# Substitutions in a nanobody against a bacterial DUF2093 domain-containing protein

The target was a DUF2093 domain-containing protein from bacteria.

Target sequence: MDTFTPGSQPGEARLRYLDADFEVLKPGRFVLCAVTRKRIALEDLRYWNVDTQEAYFDAETALNRWKLLNGRD

Starting nanobody, numbered sequentially along the chain: EVQLVESGGGLVQPGGSLRLSCAASGFSISSEFKIGWVRRAPGKGEELVARINPSKGTTYYADSVKGRFTISADISKNTAYLQMNSLRVEDTAVYYCARILFSGRVGGMIDIWGQGTLVTVSS

Co-folded model of the target and the binder:
Amino acid sequence: MDTFTPGSQPGEARLRYLDADFEVLKPGRFVLCAVTRKRIALEDLRYWNVDTQEAYFDAETALNRWKLLNGRD
Amino acid sequence: EVQLVESGGGLVQPGGSLRLSCAASGFSISSEFKIGWVRRAPGKGEELVARINPSKGTTYYADSVKGRFTISADISKNTAYLQMNSLRVEDTAVYYCARILFSGRVGGMIDIWGQGTLVTVSS
């Protein structure tokens, strides 16, 4: 399996991220943080980027990723 | 300094209309930031009502306000607007303008809040 493809690991969900919620495309228990690769249980998932379809482990990770993507270190 | 200043709240009868304004200073609303409106009613949590990405022109609306509220932006005035039509008693809340960096539950990551403007819908 390609570990860079969303939903490729056993138990990994595949989601489509929307502005205030997400849709489950493939059922699972967790997604991976795009930055840290840590598992995020779906009930704990708080932050994502709709444009890049990335999920983030916590607010600090999301903020730092946003700064990098927009050139705002 | 970066600020968001809301205006336009008040008392209105059910079925009436109000337009809220959110004047931004210290940054351009045509940047990578998104501008949204979050409301808080007594005894209830926060709800993202509407959000606009002014640079892309894309919008989001909560199901509770679709068809009644319209979010827009005037880049030349660096101001976002929420046109609220067909107002209901359930729309009574303090409405906060917010600068939003990315998406998530309950409006996502908001780094700048306005001070809020009260909208009261009552007969």

All structures and binding effects described here were computed, and none were measured.

## S31G

The S31G substitution in the nanobody's CDR1 left predicted affinity essentially unchanged. Neither serine nor glycine made a persistent contact with the target, so there was apparently little to lose. The starting sequence remained the working design.

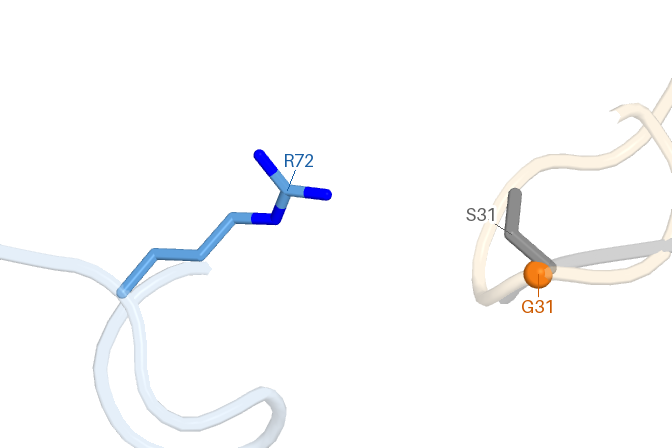
S31G is shown with target Arg72, with the old side chain in gray, the new residue in orange and the target in blue. Each close-up shows one of several predicted models, with close polar atoms joined by dashes; a bond that most other predictions lack is treated as absent in the text.

## G104Q and R105D

Together, G104Q and R105D in CDR3 were computed to be unfavorable. Binder Gly104 had only grazed the target, whereas Arg105 hydrogen-bonded to the backbone of target Leu42 and Leu45, paired main chains with Arg46, and lay against Arg46 and Trp48. The variant could not be placed reliably and was dropped. A short, acidic aspartate would be a poor replacement for arginine as a donor to backbone carbonyls, although crowding by the glutamine could also have contributed.

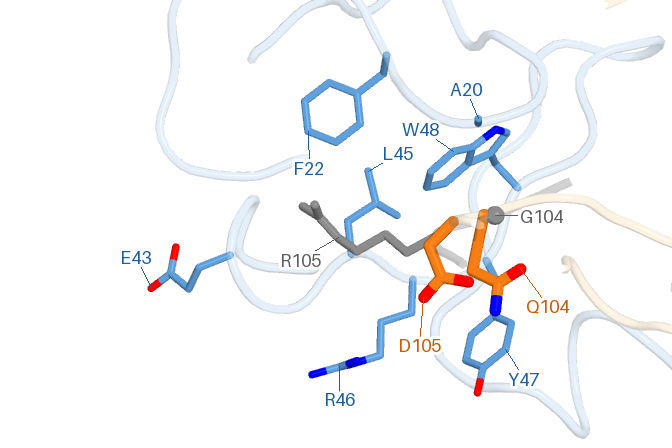
G104Q and R105D are shown with target residues including Leu45, Arg46, Tyr47 and Trp48.

## K56S

K56S, in CDR2, was computed to be about neutral. It removed the salt bridge from binder Lys56 to target Asp51, and binder Met109 also lost contact with target Tyr47. The ion pair probably contributed little, as is common when water competes for the charges. The working design kept its lysine.

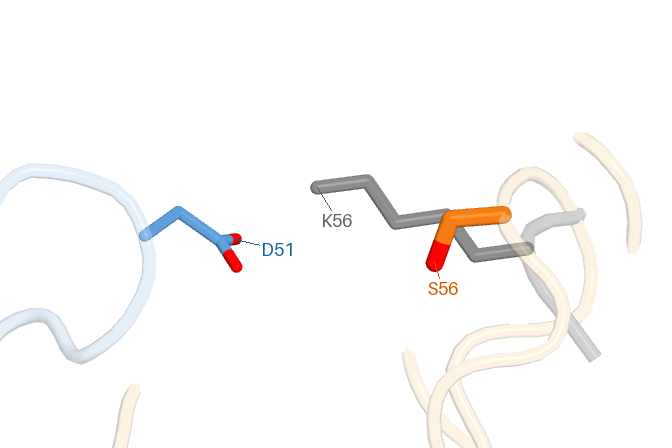
K56S is shown with target Asp51.

## S31E and S103G

With S31E in CDR1 and S103G in CDR3, the nanobody was expected to be a stronger binder. Its Glu31 formed a salt bridge with target Arg72, where serine had made no lasting contact. Binder Gly103 gave up the serine's packing against target Asp19 and Trp48 but kept the main-chain hydrogen bond to Trp48, and neighboring Gly104 gained one to target Asp19.

Removing the side chain may have let the loop settle against the target's backbone, though this comparison could not separate that effect from the new ion pair. Both substitutions entered the working design.

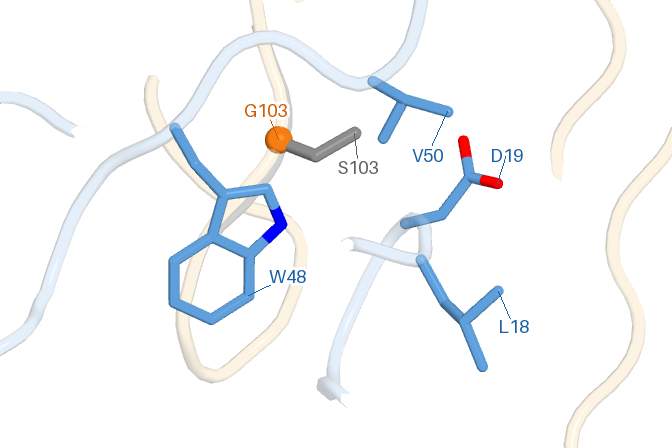
S103G is shown with target Leu18, Asp19, Trp48 and Val50.

## E31Y and K34N

Predicted affinity decreased sharply with E31Y and K34N in CDR1. Binder Glu31 had paired with target Arg72, and binder Lys34 with target Asp51. Neutral replacements could sustain neither salt bridge, which may explain why no dependable binding mode emerged. The cost could not be assigned to either substitution, and neither was kept.

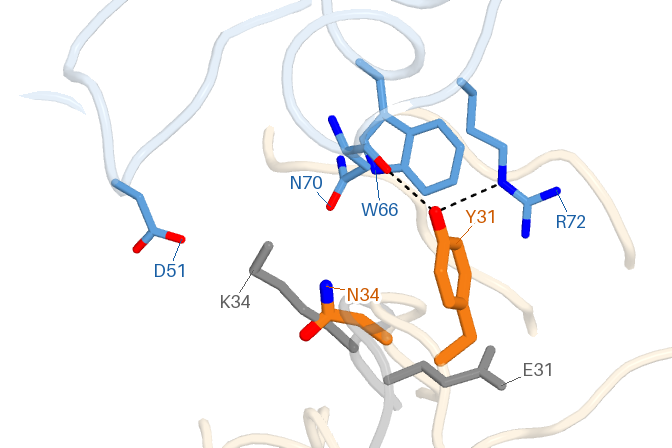
E31Y and K34N are shown with target Asp51, Trp66, Asn70 and Arg72.

## L101A

L101A in CDR3 was computed to be strongly unfavorable. Binder Leu101 had rested against target Trp66 and hydrogen-bonded to it through the main chain. With alanine, the nanobody's position became uncertain. Alanine offers the same backbone groups, so the likelier loss was hydrophobic cover for the indole ring. Leucine stayed.

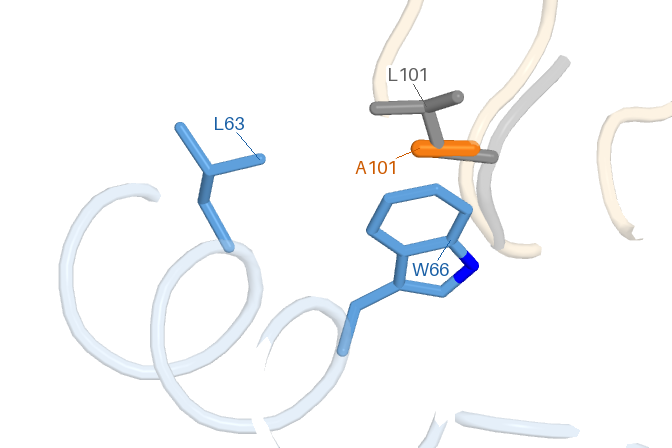
L101A is shown with target Leu63 and Trp66.

## F33T and G103R

The design carrying F33T in CDR1 and G103R in CDR3 was expected to be a much weaker binder. Binder Phe33 had packed against target Trp66 and Arg72, while Gly103 paired with the backbone of target Trp48. No well-defined complex was predicted, and the pair was set aside. Threonine may have offered too little surface, arginine may have obstructed the backbone pairing, or both.

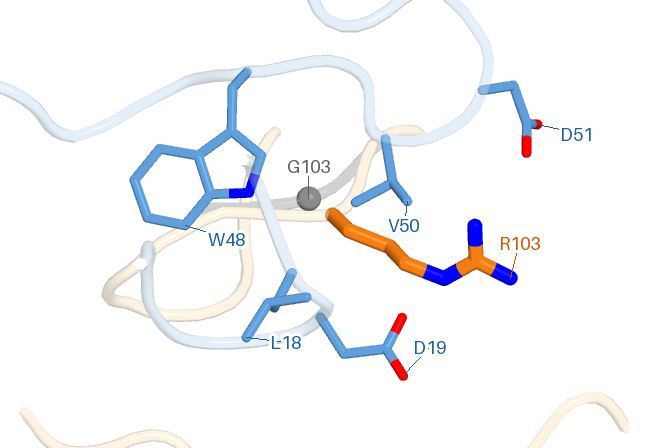
G103R is shown with target Leu18, Asp19, Trp48, Val50 and Asp51.

## E32N

E32N in CDR1 brought a large decrease in predicted affinity. In the working design, Glu32 simply leaned on target Asn70, yet the asparagine variant had no reliable placement. That modest contact did not explain so large an effect. Glutamate was retained.

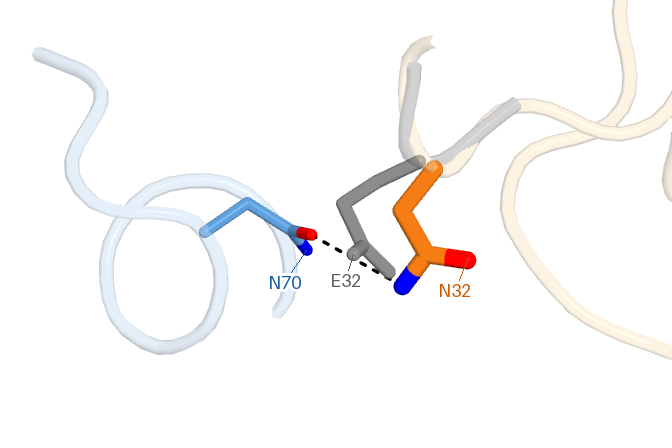
E32N is shown with target Asn70.

## R51P

Predicted affinity increased with R51P in CDR2. Binder Arg51 had both packed against target Asp19 and formed a salt bridge with it. Proline kept the packing, and binder Lys34 switched its salt bridge from target Asp51 to Asp19.

The aspartate therefore still had a cationic partner. Proline may have made room for the lysine or stiffened the local backbone, although the contacts alone did not establish why the exchange helped. This became the working design.

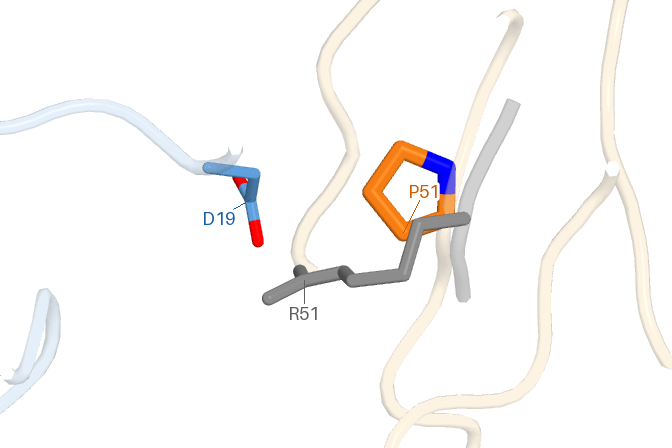
R51P is shown with target Asp19.

## F33L

The CDR1 substitution F33L was computed to be highly unfavorable. The binder's phenyl ring had lain against target Trp66 and Arg72, and with leucine the complex could not be modelled with confidence. Hydrophobicity alone seemed insufficient, perhaps because a flat aromatic face better suits indole and guanidinium groups. The working design kept Phe33.

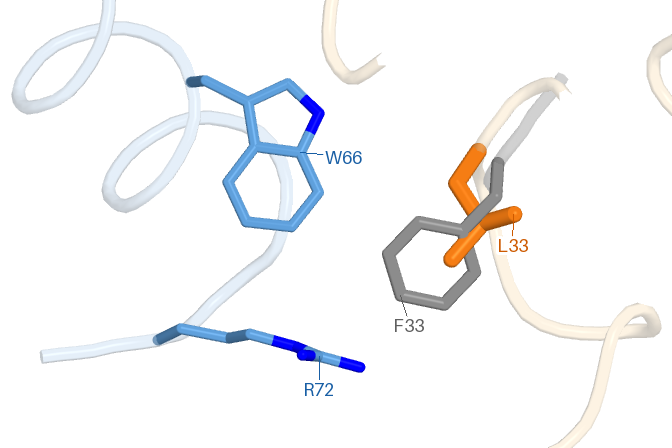
F33L is shown with target Trp66 and Arg72.

## E32Y and G103F

Combining E32Y in CDR1 with G103F in CDR3 greatly decreased predicted affinity. Binder Glu32 had touched target Asn70, and binder Gly103 had hydrogen-bonded to the main chain of target Trp48. The variant found no convincing orientation and was discarded. A ring could plausibly have kept the backbones apart, but the change at position 32, already sensitive to asparagine, might have been enough.

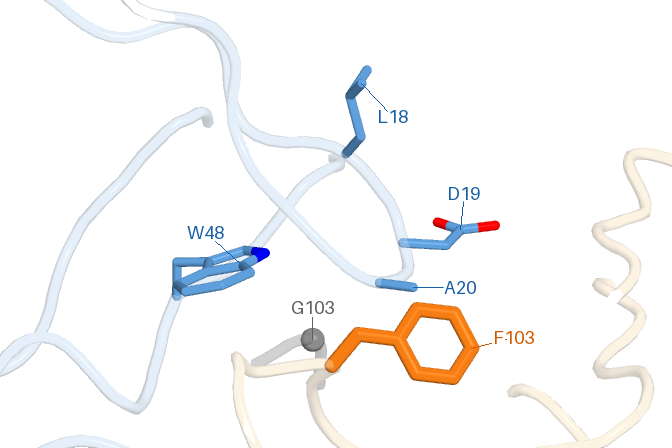
G103F is shown with target Leu18, Asp19, Ala20 and Trp48.

## E32K

With E32K in CDR1, the design was expected to be a far weaker binder. Lysine lay against target Asn70 just as glutamate had, so the contacts did not account for the difference. A preference for negative charge near target Arg72 would fit both this result and the asparagine variant. The substitution was not carried forward.

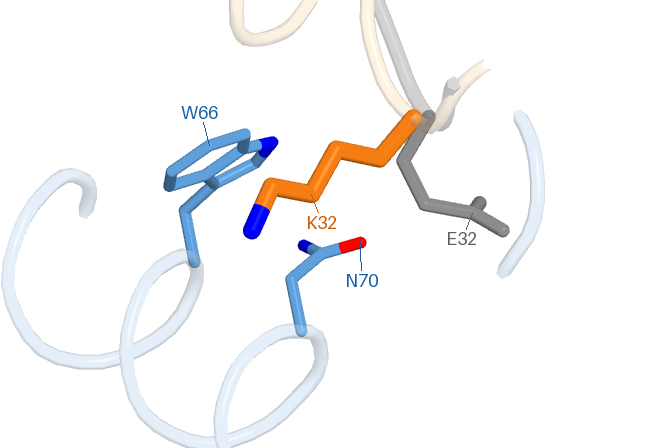
E32K is shown with target Trp66 and Asn70.

## F102L

F102L in CDR3 brought a large increase in predicted affinity. Binder Phe102 had contacted target Tyr47, Ala62, Leu63 and Trp66. Leucine kept Ala62 and Trp66 and exchanged the others for target Trp48, Asn49 and Tyr56. Meanwhile, binder Met109 gained packing against target Ala59 and Leu63.

The smaller, branched side chain appeared to fit better between the target's strands and helix than the rigid ring, leaving methionine to cover the adjacent helical surface. Leu102 joined the working design.

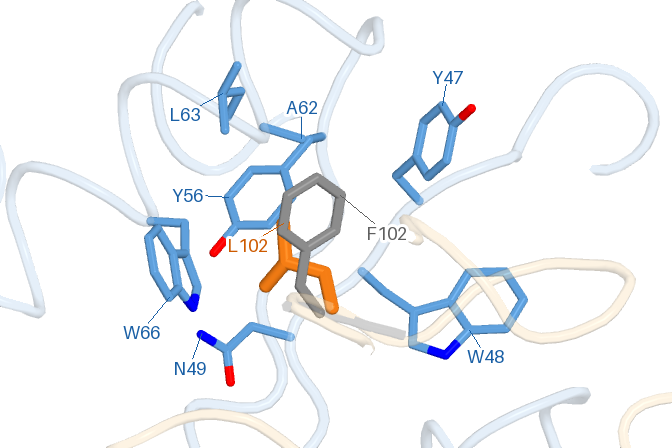
F102L is shown with target Tyr47, Trp48, Asn49, Tyr56, Ala62, Leu63 and Trp66.

## L102V and R105Q

The CDR3 pair L102V and R105Q was computed to be very unfavorable. Valine still touched target Tyr56, Ala62 and Trp66 but no longer reached Trp48 or Asn49. Glutamine preserved the main-chain pairing with target Arg46 and packed against Arg46 and Trp48, but lost the hydrogen bonds to Leu42 and Leu45.

Elsewhere, binder Glu32 lost its packing against target Arg72, and binder Gly104 its hydrogen bond to target Asp19. Both replacements were shorter, and insufficient reach at either site could have loosened the interface. Neither was adopted.

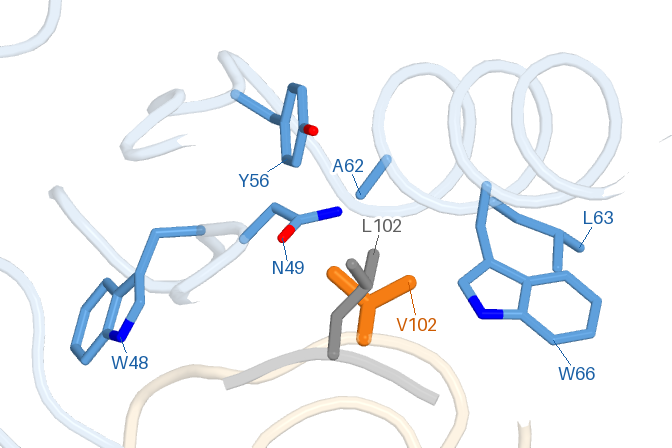
L102V is shown with target Trp48, Asn49, Tyr56, Ala62, Leu63 and Trp66.

## G104Y and G108L

Predicted affinity decreased steeply when G104Y and G108L were made in CDR3. Binder Gly104 had paired with the backbone of target Asp19, while Gly108 only brushed target Tyr47. No trustworthy arrangement resulted. The loop may have needed glycine's small size or backbone freedom at one or both positions, and both glycines were kept.

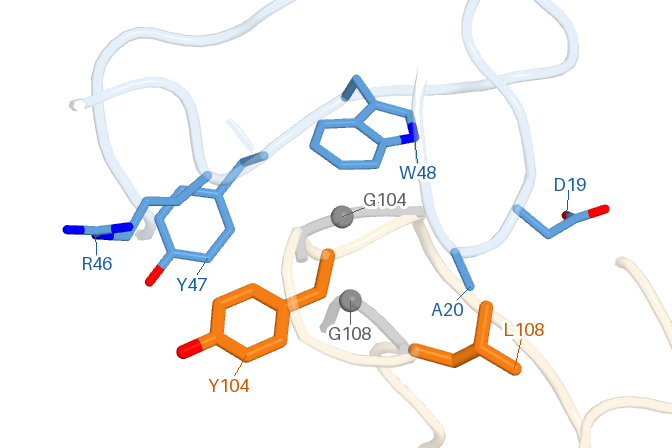
G104Y and G108L are shown with target Asp19, Ala20, Arg46, Tyr47 and Trp48.

## E32Y and L101V

E32Y in CDR1 with L101V in CDR3 gave a design expected to be a much weaker binder. In the working design, Glu32 now packed against target Trp66, Asn70 and Arg72 and formed a salt bridge with Arg72, while binder Leu101 also lay against Trp66. Both substitutions thus altered residues around the same tryptophan, but the modelled complex was too uncertain to show what gave way. The working design was unchanged.

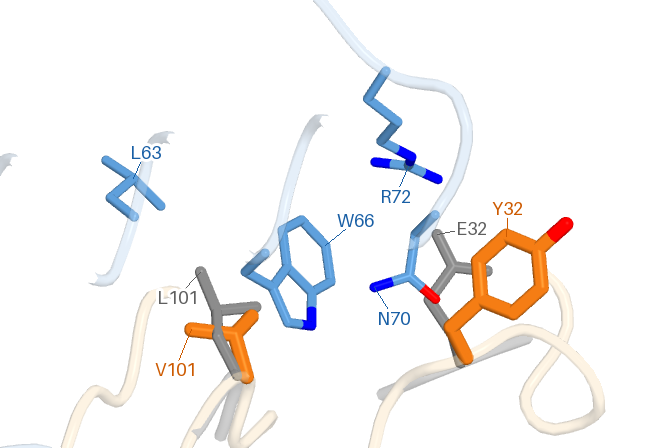
E32Y and L101V are shown with target Leu63, Trp66, Asn70 and Arg72.

## G103S and M109L

Made together in CDR3, G103S and M109L were computed to be strongly unfavorable. Serine kept the main-chain bond to target Trp48, packed against Asp19 and Trp48, and hydrogen-bonded to the Asp19 backbone. Leucine retained methionine's contacts with target Tyr47, Ala59 and Leu63 and added Ala62.

Despite these local gains, binder Glu32 lost its packing against target Trp66, Asn70 and Arg72. Accommodating the altered CDR3 may have shifted CDR1, though neither substitution could be singled out. Both were left behind.

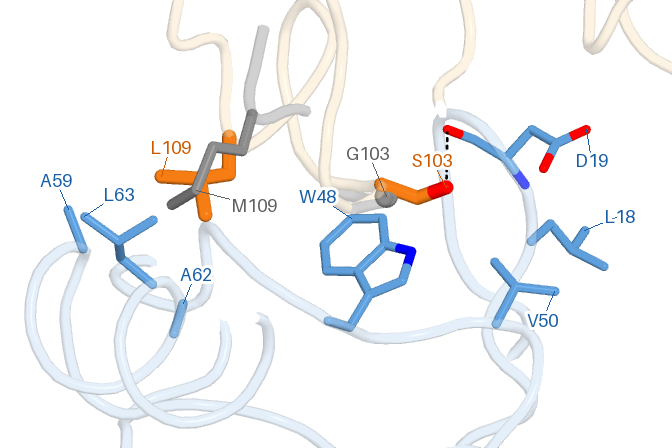
G103S and M109L are shown with target residues including Asp19, Trp48, Ala59, Ala62 and Leu63.

## L101V

On its own, L101V in CDR3 greatly decreased predicted affinity. Where leucine had supplied packing and a backbone hydrogen bond to target Trp66, valine left the nanobody without a well-defined position. As with alanine, the side chain was probably too short to cover the indole. This substitution could by itself have accounted for the result with E32Y, and it was not kept.

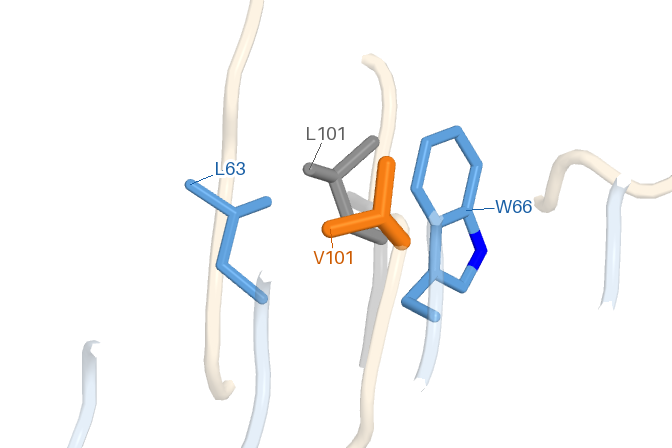
L101V is shown with target Leu63 and Trp66.

## The design with S31E, R51P, F102L and S103G

The best design in the series carried S31E, R51P, F102L and S103G. Its interface was predicted with confidence, and it was expected to be a much stronger binder than the starting nanobody.

Final sequence: EVQLVESGGGLVQPGGSLRLSCAASGFSISEEFKIGWVRRAPGKGEELVAPINPSKGTTYYADSVKGRFTISADISKNTAYLQMNSLRVEDTAVYYCARILLGGRVGGMIDIWGQGTLVTVSS

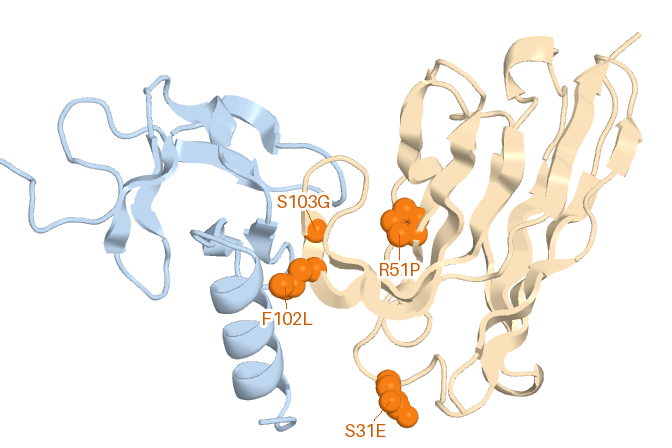
The whole final complex is shown with the target in pale blue, the binder in pale orange and the side chains that differ from the start as orange spheres.

## What this target wants from a binder

The predictions favored closely fitted hydrophobic groups around target Trp66: an aromatic ring at binder position 33, leucine at 101, and leucine rather than phenylalanine at 102. Binder Met109 extended this patch over target Tyr47, Ala59 and Leu63. Even conservative changes such as F33L and L101V were computed to be costly.

They also favored a CDR3 that lay backbone to backbone with the target. Glycines at binder positions 103 and 104 paired with target Trp48 and Asp19, while the long hydrogen-bond donor at 105, arginine, reached the main chain of target Leu42 and Leu45. Designs that enlarged these glycines or replaced the arginine fared worse, although each carried a second substitution.

Among the polar positions, the predictions favored glutamate over asparagine or lysine at binder position 32. The preferred arrangement had binder Glu31 and Glu32 paired with target Arg72, and binder Lys34 paired with target Asp19 beside a compact proline at 51. Binder Lys56 appeared dispensable where it was tested. The changes to avoid, on these predictions, were shortening binder Leu101, removing the Phe33 ring or the Glu32 carboxylate, and probably adding bulk where the backbones met.